# Shaping a nanobody against a TfoX family protein

The site on this TfoX family protein from Hyphomicrobiales posed a problem of fit. Its strands and helices presented a largely greasy surface of valine, leucine, phenylalanine and methionine, interspersed with charged side chains and bordered by glycine-rich backbone. A binder had to cover the nonpolar parts without crowding them or burying polar groups unpartnered.

The target sequence: MFGGAGVYCDGLMFGLVAGEVLYFRVDAGNGAAFAAEGLEPFTYQARGRDVVLPYRRVPERLFDDPDEMTAWAREALAAARRAAARRRPRHGRSRP

The starting nanobody, 112 residues long: EVQLVESGGGLVQAGGSLRLSCVASGITFGNAVFAWYRQPPGNERDWVATIHLKITRYADSVKGRFTVSRDNAKNTLYLQMNSLEPEDTATYYCWDLSNIIWGQGTLVTVSS

Here is the predicted structure of the unmutated complex.
Amino acid sequence: MFGGAGVYCDGLMFGLVAGEVLYFRVDAGNGAAFAAEGLEPFTYQARGRDVVLPYRRVPERLFDDPDEMTAWAREALAAARRAAARRRPRHGRSRP
Amino acid sequence: EVQLVESGGGLVQAGGSLRLSCVASGITFGNAVFAWYRQPPGNERDWVATIHLKITRYADSVKGRFTVSRDNAKNTLYLQMNSLEPEDTATYYCWDLSNIIWGQGTLVTVSS
């Protein structure tokens, strides 16, 4: 496995799986919930340095709770949508 | 559009077996997390099994009896249910984390 697999909705990556661990996209909008449970960020080595991506480990308890897992996934998708909006697609503002 | 469609449910005697299928359409299957949940009559949905790439996890109540698997080429998730008991009676739903979507369910009735 080349280091991970993305989890997508509508072409937007909102999750990441690396090894046996699922991570969700986080930003200021949803990051507090992850911090409150002490969930670690996804980190990998590049050129001798730690690179920290904006993904945090999903609590194991969510695999047993479909309603809560869905709620957390929706927040991760919202974070991904906020990040995509900052990227400024070429067509987003140039409509007649 | 994006749909998950379960099939394979039905009436079975206790001790019997069924294999459920969940076919994804309108999406690229190959994503990391799929699960089976079940809703017994008059109760909330309970988690049954999760497949996470090649890692499988099971609720204690089904360990050793149920096996989840997937076939990415067919965009299909499977649940093999053996040694069925009356308490396994439920509507079984598949769930796709990638699209944050549920199937419509397939009813399994286990009679004693």
């Amino acid at each position: 496995m080349f280091g991970g697999a993305g989890v997508y909705c509508d072409g937007l990556m909102f999750g990441l799986v690396a090894g046996e661990v699922l991570y969700f996209r986080v930003d200021a909008g949803n990051g507090a919930a992850f911090a409150a449970e002490g969930l670690e960020p996804f980190t990998y080595q590049a050129r001798g340095r730690d690179v920290v991506l904006p993904y945090r480990r999903v609590p194991e308890r969510l695999f047993d709770d479909p309603d809560e897992m869905t709620a957390w996934a929706r927040e991760a998708l919202a974070a991904a949508r906020r990040a995509a909006a900052r990227r400024r697609p070429r067509h987003g503002r140039s409509r007649p | 559009e994006v749909q998950l469609v379960e099939s394979g449910g039905g009436l079975v005697q206790a001790g019997g077996s069924l294999r459920l299928s969940c076919v994804a359409s309108g999406i690229t299957f190959g994503n990391a997390v799929f699960a089976w949940y079940r809703q017994p009559p008059g109760n909330e949905r309970d988690w049954v099994a999760t497949i996470h790439l090649k890692i499988t996890r099971y609720a204690d109540s089904v360990k050793g009896r149920f096996t989840v698997s997937r076939d990415n080429a067919k965009n299909t998730l499977y649940l093999q249910m053996n040694s069925l008991e009356p308490e396994d009676t439920a509507t079984y739903y598949c769930w796709d984390l990638s699209n944050i979507i549920w199937g419509q369910g397939t009813l399994v009735t286990v009679s004693s």

Residues are numbered sequentially along each chain, not by an antibody scheme. All structures and binding effects described here came from computer prediction, not from experiments. At each step, a script made one or more changes to the running best, which was initially the starting nanobody.

1. The first step was W95V, in CDR3, where the tryptophan had rested against Met69 in a target helix. Judged against the running best, the variant's predicted hold on the target was far looser. It had no reliable docked position, so its contacts could not be read. Valine is much smaller than tryptophan and probably could not fill the same space. The tryptophan stayed.

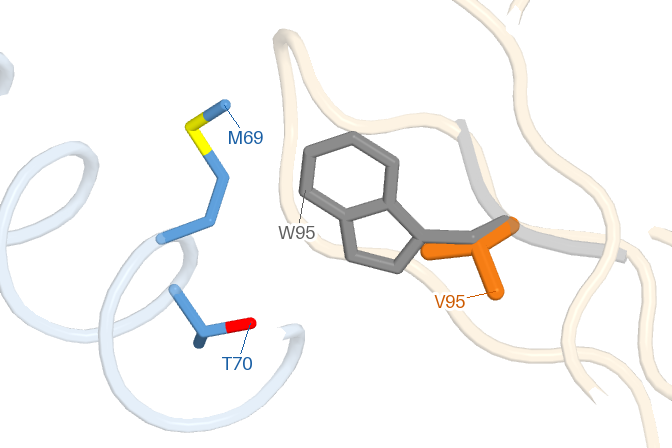
W95V laid onto the earlier design's pose near Met69 and Thr70, with the old side chain gray, the new one orange and target residues blue. The close-ups each come from a single predicted structure, whose polar contacts are dashed; the text follows the consensus of the predictions, so the two can differ.

2. Next came H52M+I55V+S98N. In CDR2, His52 had touched the target's Val17 and Val21, and Ile55 its Glu20, while Ser98 in CDR3 had only grazed its Val7, Tyr8, Cys9 and Phe14. With these changes, the modelled hold tightened. Met52 lay against Val17 and Phe63, Val55 kept the Glu20 contact, and Asn98 settled on Val7. The binder's framework Tyr37 also gained a hydrogen bond to the backbone of Phe63. Flexible, nonpolar methionine plausibly suited this greasy patch better than histidine, though no single change could be credited. All three were carried forward.

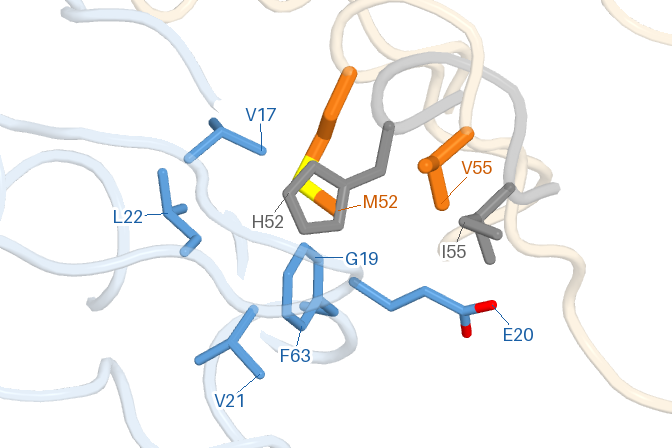
H52M and I55V, with the target's Val17, Glu20, Val21, Leu22 and Phe63.

3. V55I+L97I+I100K altered Val55, which sat on the target's Glu20, and two CDR3 residues: Leu97, on its Leu22 and Phe24, and Ile100, on its Thr70, Ala73 and Arg74. This variant was predicted to bind far more weakly than the running best, and no trustworthy pose emerged. Lysine may have brought a positive charge too near Arg74, or isoleucine's earlier branch may have fitted poorly at position 97. The changes could not be separated, and none was kept.

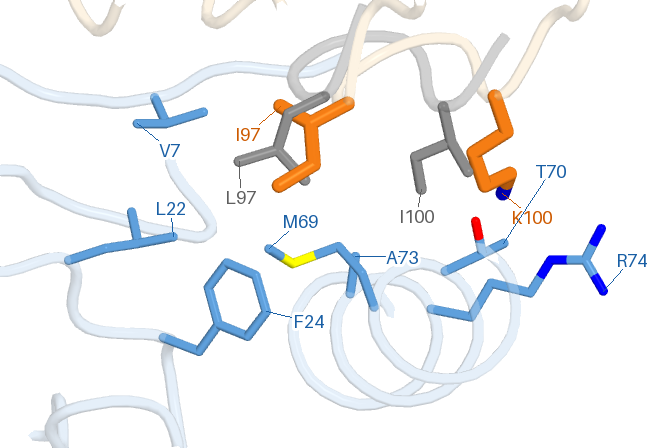
L97I and I100K, with the target's Leu22, Phe24, Thr70, Ala73 and Arg74.

4. In N31W+M52L+R57N, the outgoing Asn31 of CDR1 had brushed the target's Ala5 and Gly6, and Met52 had covered Val17 and Phe63. Arg57 in CDR2 had formed a salt bridge with Glu60, a hydrogen bond to the Glu20 backbone and a contact with Phe63. The computed verdict was a loss. Leu52 touched Val17 and Leu22, but neither Trp31 nor Asn57 found a lasting partner. Short, neutral asparagine cannot replace arginine's reach or charge, which made position 57 a likely contributor. The set was dropped.

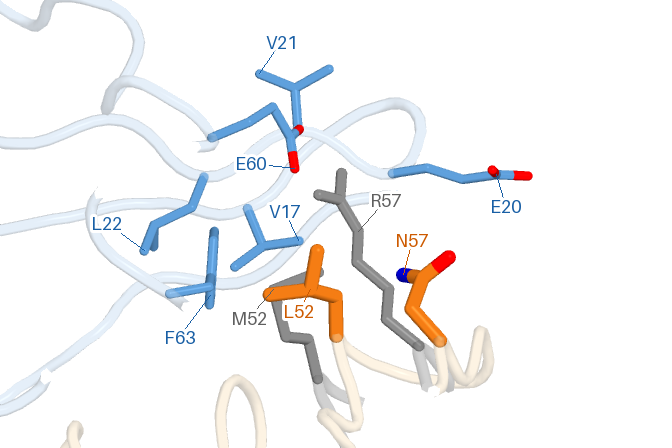
M52L and R57N, with the target's Val17, Glu20, Leu22, Glu60 and Phe63.

5. R57K+I100M replaced that same arginine, along with the isoleucine lying on the target's Thr70, Ala73 and Arg74. The variant showed improved binding in the prediction. Lys57 retained the Glu60 salt bridge and the Phe63 contact, though not the backbone hydrogen bond. Met100 kept isoleucine's partners and also reached the target's Phe14, perhaps because a longer, unbranched chain could span the gap from helix to strand. The pair became part of the running best.

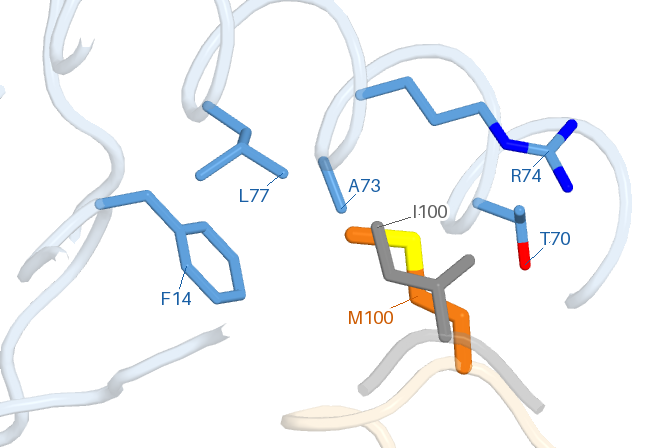
I100M, with the target's Phe14, Thr70, Ala73, Arg74 and Leu77.

6. L53F+K54A changed neighbors in CDR2. Leu53 had lain over the target's Gly4, Ala5 and Val17, whereas Lys54 had no consistent contact. In the model, this binder performed about like the running best. Phe53 touched Ala5, Val7 and Val17, and Ala54 stayed out of contact. The binder's Val33 picked up Val7 and its Met52 touched Phe63, but Asn98 lost Val7 and Met100 lost Phe14. Gains and losses seemingly cancelled, and neither change was adopted.

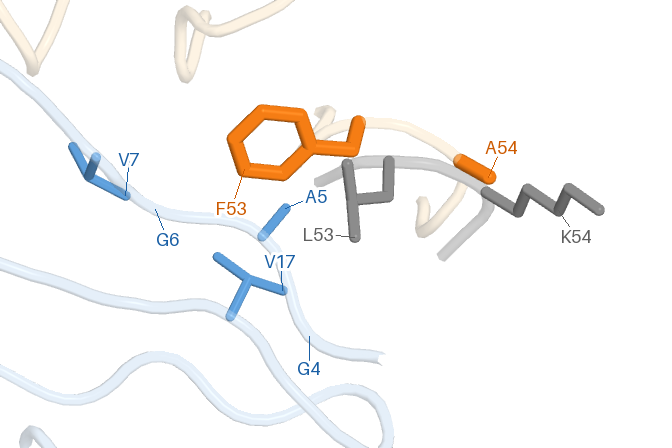
L53F and K54A, with the target's Gly4, Ala5, Val7 and Val17.

7. T50R put a long, charged side chain in CDR2, where threonine had touched the target's Phe63. Against the running best, the predicted hold was neither clearly firmer nor looser. Arg50 kept that contact and formed a salt bridge with Glu60, while the binder's Leu97 gained Met69. However, Lys57 came off Phe63 and the framework's Trp47 came off the target's Asp64. Since Lys57 already paired with Glu60, another positive charge may have had little to add. Thr50 remained.

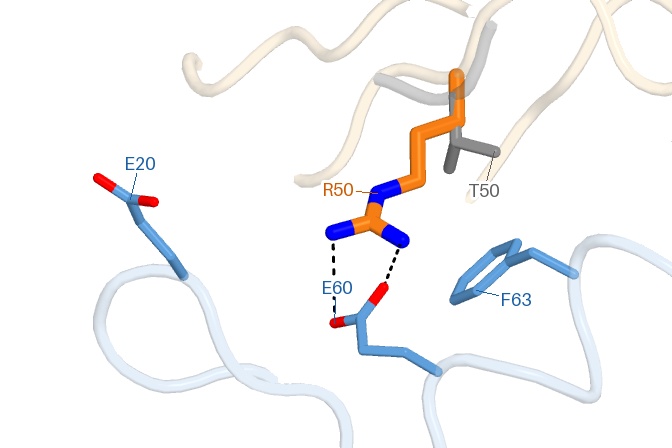
T50R, with the target's Glu20, Glu60 and Phe63.

8. The next step was N31Q+N98D+M100I. Asn31 had skimmed the target's Ala5 and Gly6, Asn98 had rested on Val7, and Met100 had spanned Phe14, Thr70, Ala73 and Arg74. With these changes, the computed hold loosened. Gln31 made only glancing contacts. Asp98 stayed on Val7 and hydrogen-bonded to the Tyr8 backbone, and the binder's Leu97 also reached Val7, but Ile100 fell short of Phe14. That gap, or a new charge beside nonpolar residues, could have outweighed the added contacts. The running best stood.

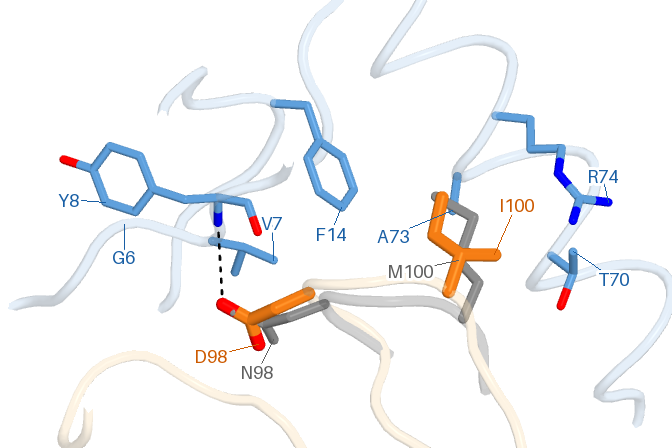
M100I and N98D, with the target's Val7, Tyr8, Phe14, Thr70, Ala73 and Arg74.

9. N31L+K57N+W95F replaced the asparagine near the target's Ala5 and Gly6, the lysine on Glu60 and Phe63, and the tryptophan on Met69. The model ranked this binder as likely much weaker than the running best. Leu31 and Asn57 had no stable contacts, and Phe95 merely grazed Thr70. The binder's Leu53 also lost Gly4, and its Leu97 lost Leu22. Giving up both the salt bridge and the larger ring was a plausible cause, consistent with steps 1 and 4. Nothing was retained.

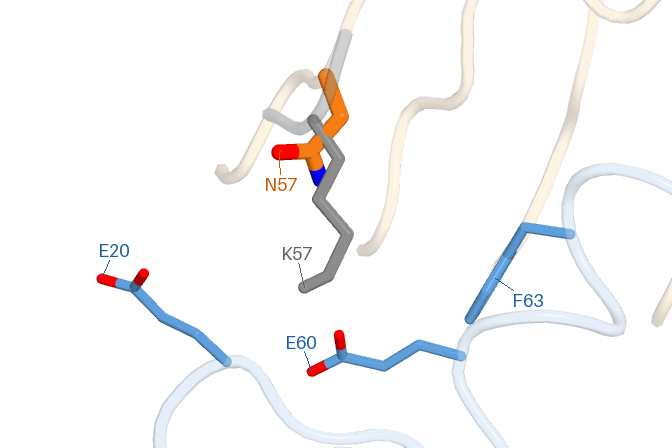
K57N, with the target's Glu20, Glu60 and Phe63.

10. A32D introduced an acid into CDR1, at an alanine that had no regular contact with the target. The predicted verdict was a gain. Asp32 had no steady partner either, and the only addition was a contact between the binder's Met52 and the target's Phe63, which came and went among models. An indirect effect on loop shape was possible, but the contacts did not explain the result. Asp32 was carried forward.

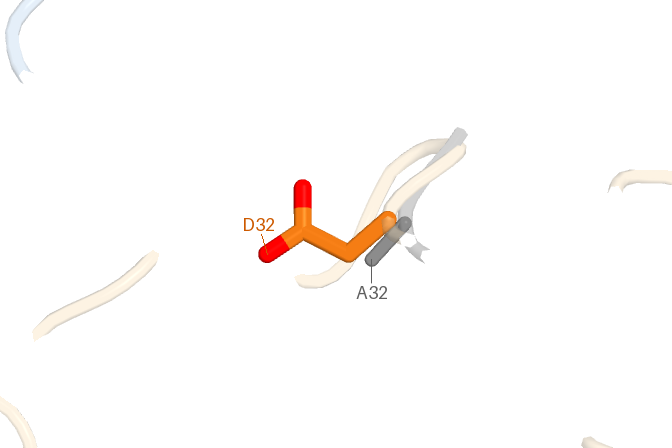
A32D, with no target residue close enough to be drawn.

11. M100I was then tried alone, replacing the methionine that touched the target's Phe14, Thr70, Ala73 and Arg74. The variant showed reduced binding in the model. Ile100 held on to Thr70 and Arg74 but missed Phe14 and Ala73. This isolated change supported the inference from steps 5 and 8 that methionine's reach mattered here, since isoleucine is similarly greasy but shorter and branched. Met100 stayed.

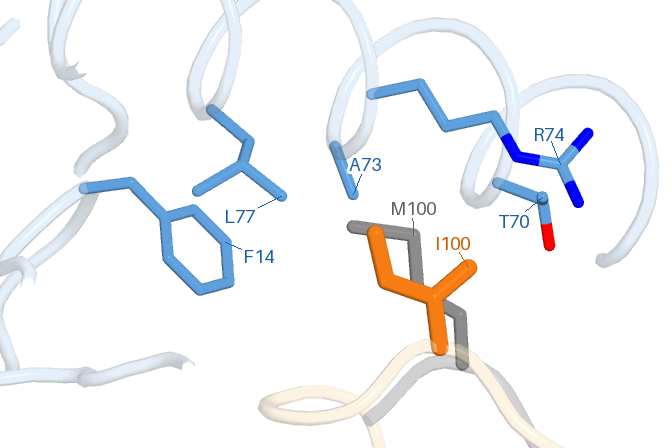
M100I, with the target's Phe14, Thr70, Ala73, Arg74 and Leu77.

12. N98F replaced an asparagine that, in the current running best, lay on the target's Val7 and hydrogen-bonded to the backbone of Tyr8. The binder bearing it was predicted to fall far behind. Phe98 made only faint contact with Val7, Tyr8 and Phe14, and the binder's Leu53 slipped off Gly4. Despite its nonpolar neighbors, this spot apparently suited a compact polar group better than a bulky ring with no side-chain hydrogen bond to offer. Asn98 was retained.

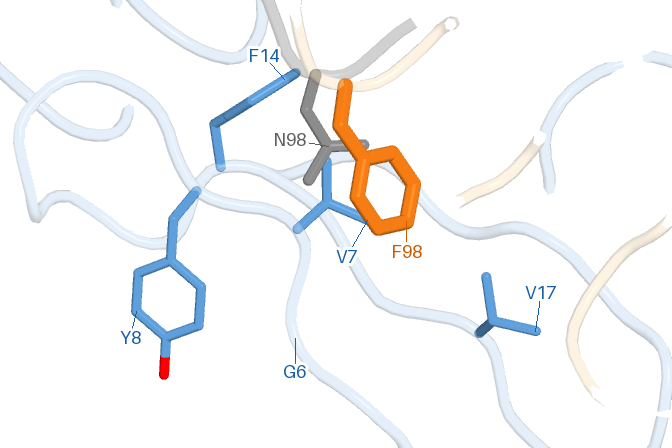
N98F, with the target's Val7, Tyr8, Phe14 and Val17.

13. L97Y exchanged the leucine seated on the target's Leu22 and Phe24 for a tyrosine. Judged against the running best, the modelled hold was far looser. Tyr97 touched Leu22, Phe63 and Met69 but not Phe24. Around it, the binder's Trp95 shifted from Met69 to Thr70, Met52 lost Phe63, and Met100 lost Thr70. The larger, hydroxyl-tipped ring probably crowded the nonpolar center and displaced its neighbors. The leucine was kept.

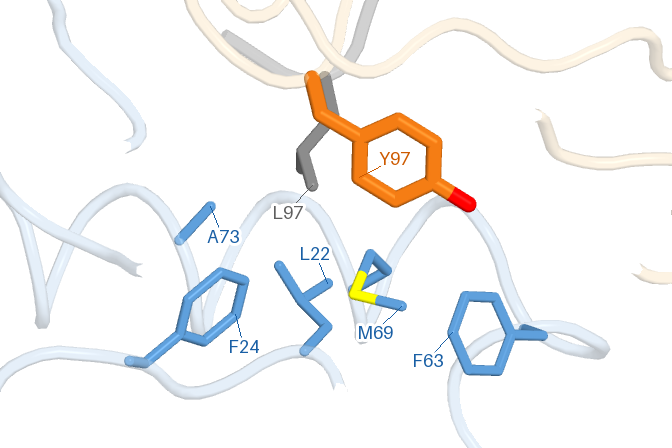
L97Y, with the target's Leu22, Phe24, Phe63 and Met69.

14. L53T placed a smaller, more polar residue where leucine had covered the target's Gly4, Ala5 and Val17. With L53T, the predicted hold was essentially unchanged. Thr53 touched only Ala5, and the binder's Met52 traded Phe63 for Glu20. Together with step 6, this suggested that position 53 tolerated quite different sizes and that its contacts contributed modestly. The running best kept Leu53.

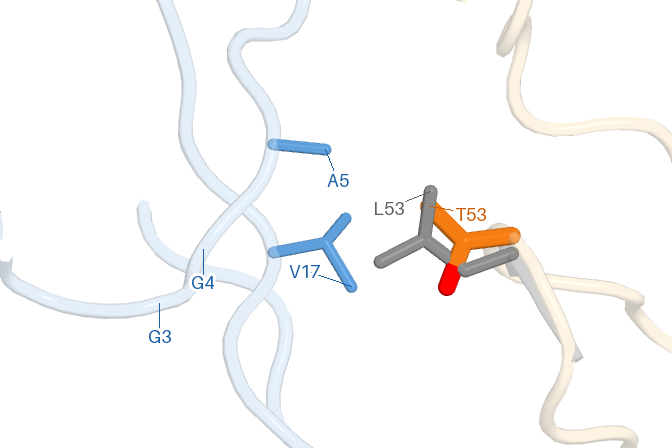
L53T, with the target's Gly3, Gly4, Ala5 and Val17.

15. N31D+T50A+V55T changed residues that rested on the target's Ala5, Phe63 and Glu20, respectively. The computation put this binder roughly on par with the running best. Each replacement kept its predecessor's partner, although the binder's Met52 and Lys57 both lost Phe63. These contacts seemed to depend little on the exact side chain, at least in this combination. The changes were not taken up.

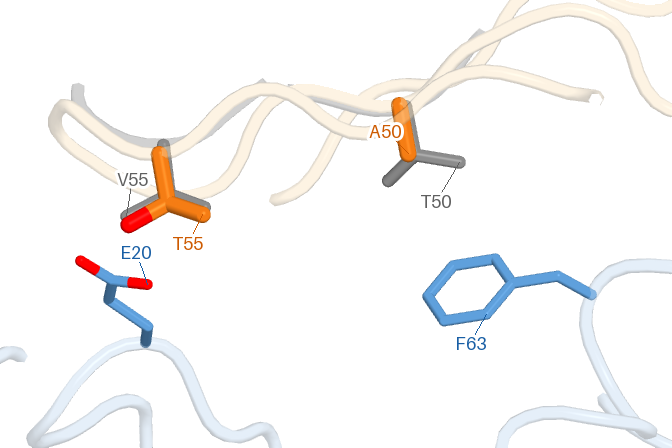
V55T and T50A, with the target's Glu20 and Phe63.

16. N31S+V55T+N98D replaced Asn31 on the target's Ala5, Val55 on Glu20, and Asn98 on Val7 and the Tyr8 backbone. The computed verdict was a large loss, and the model could not place the binder with confidence. Thr55 had been tolerated in step 15, while Asp98 had appeared in the weaker variant of step 8. Suspicion therefore fell on the charge at position 98, though it was never tested alone and Ser31 could have contributed. The set was discarded.

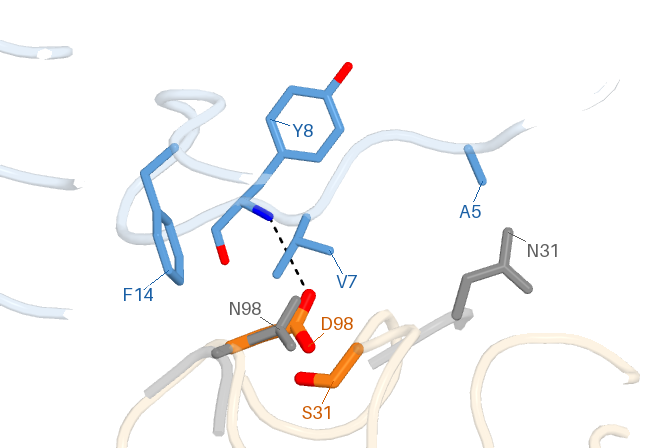
N98D and N31S, with the target's Ala5, Val7, Tyr8 and Phe14.

The best design overall came from step 10 and carried A32D+H52M+I55V+R57K+S98N+I100M. It was predicted to bind far better than the starting nanobody, with a confidently modelled interface.

Its sequence: EVQLVESGGGLVQAGGSLRLSCVASGITFGNDVFAWYRQPPGNERDWVATIMLKVTKYADSVKGRFTVSRDNAKNTLYLQMNSLEPEDTATYYCWDLNNMIWGQGTLVTVSS

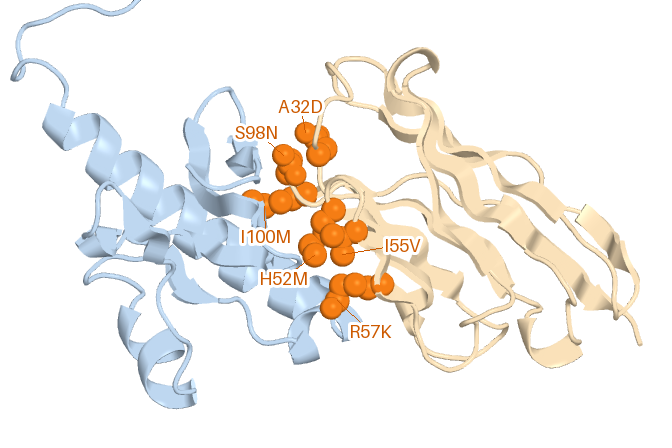
The whole final complex, with the target pale blue, the binder pale orange and the side chains that differ from the start shown as orange spheres.

For this target, the predictions favored a closely fitted CDR3: a large tryptophan at 95 against the target's Met69, leucine at 97 on Leu22 and Phe24, and a long, flexible methionine at 100 reaching from Phe14 to Thr70, Ala73 and Arg74. Position 98 did best with a small, neutral asparagine that could hydrogen-bond to the Tyr8 backbone.

In CDR2, the favored designs had a positive side chain at 57 paired with the target's Glu60, and methionine at 52 over Val17 and Phe63, though neither position was tested alone. The unchanged framework residues Tyr37, Trp47 and Trp102 covered the target's Phe63 and Pro66. Aspartate at 32 helped for unclear reasons, while binder positions 50, 53, 54 and 55 appeared more forgiving.

The predictions argued against shrinking the binder's Trp95, putting aromatic rings at 97 or 98, or shortening Met100 to isoleucine. Less certainly, because these came only in combinations, they also disfavored removing the positive charge at 57 and adding an acid at 98 or a lysine at 100.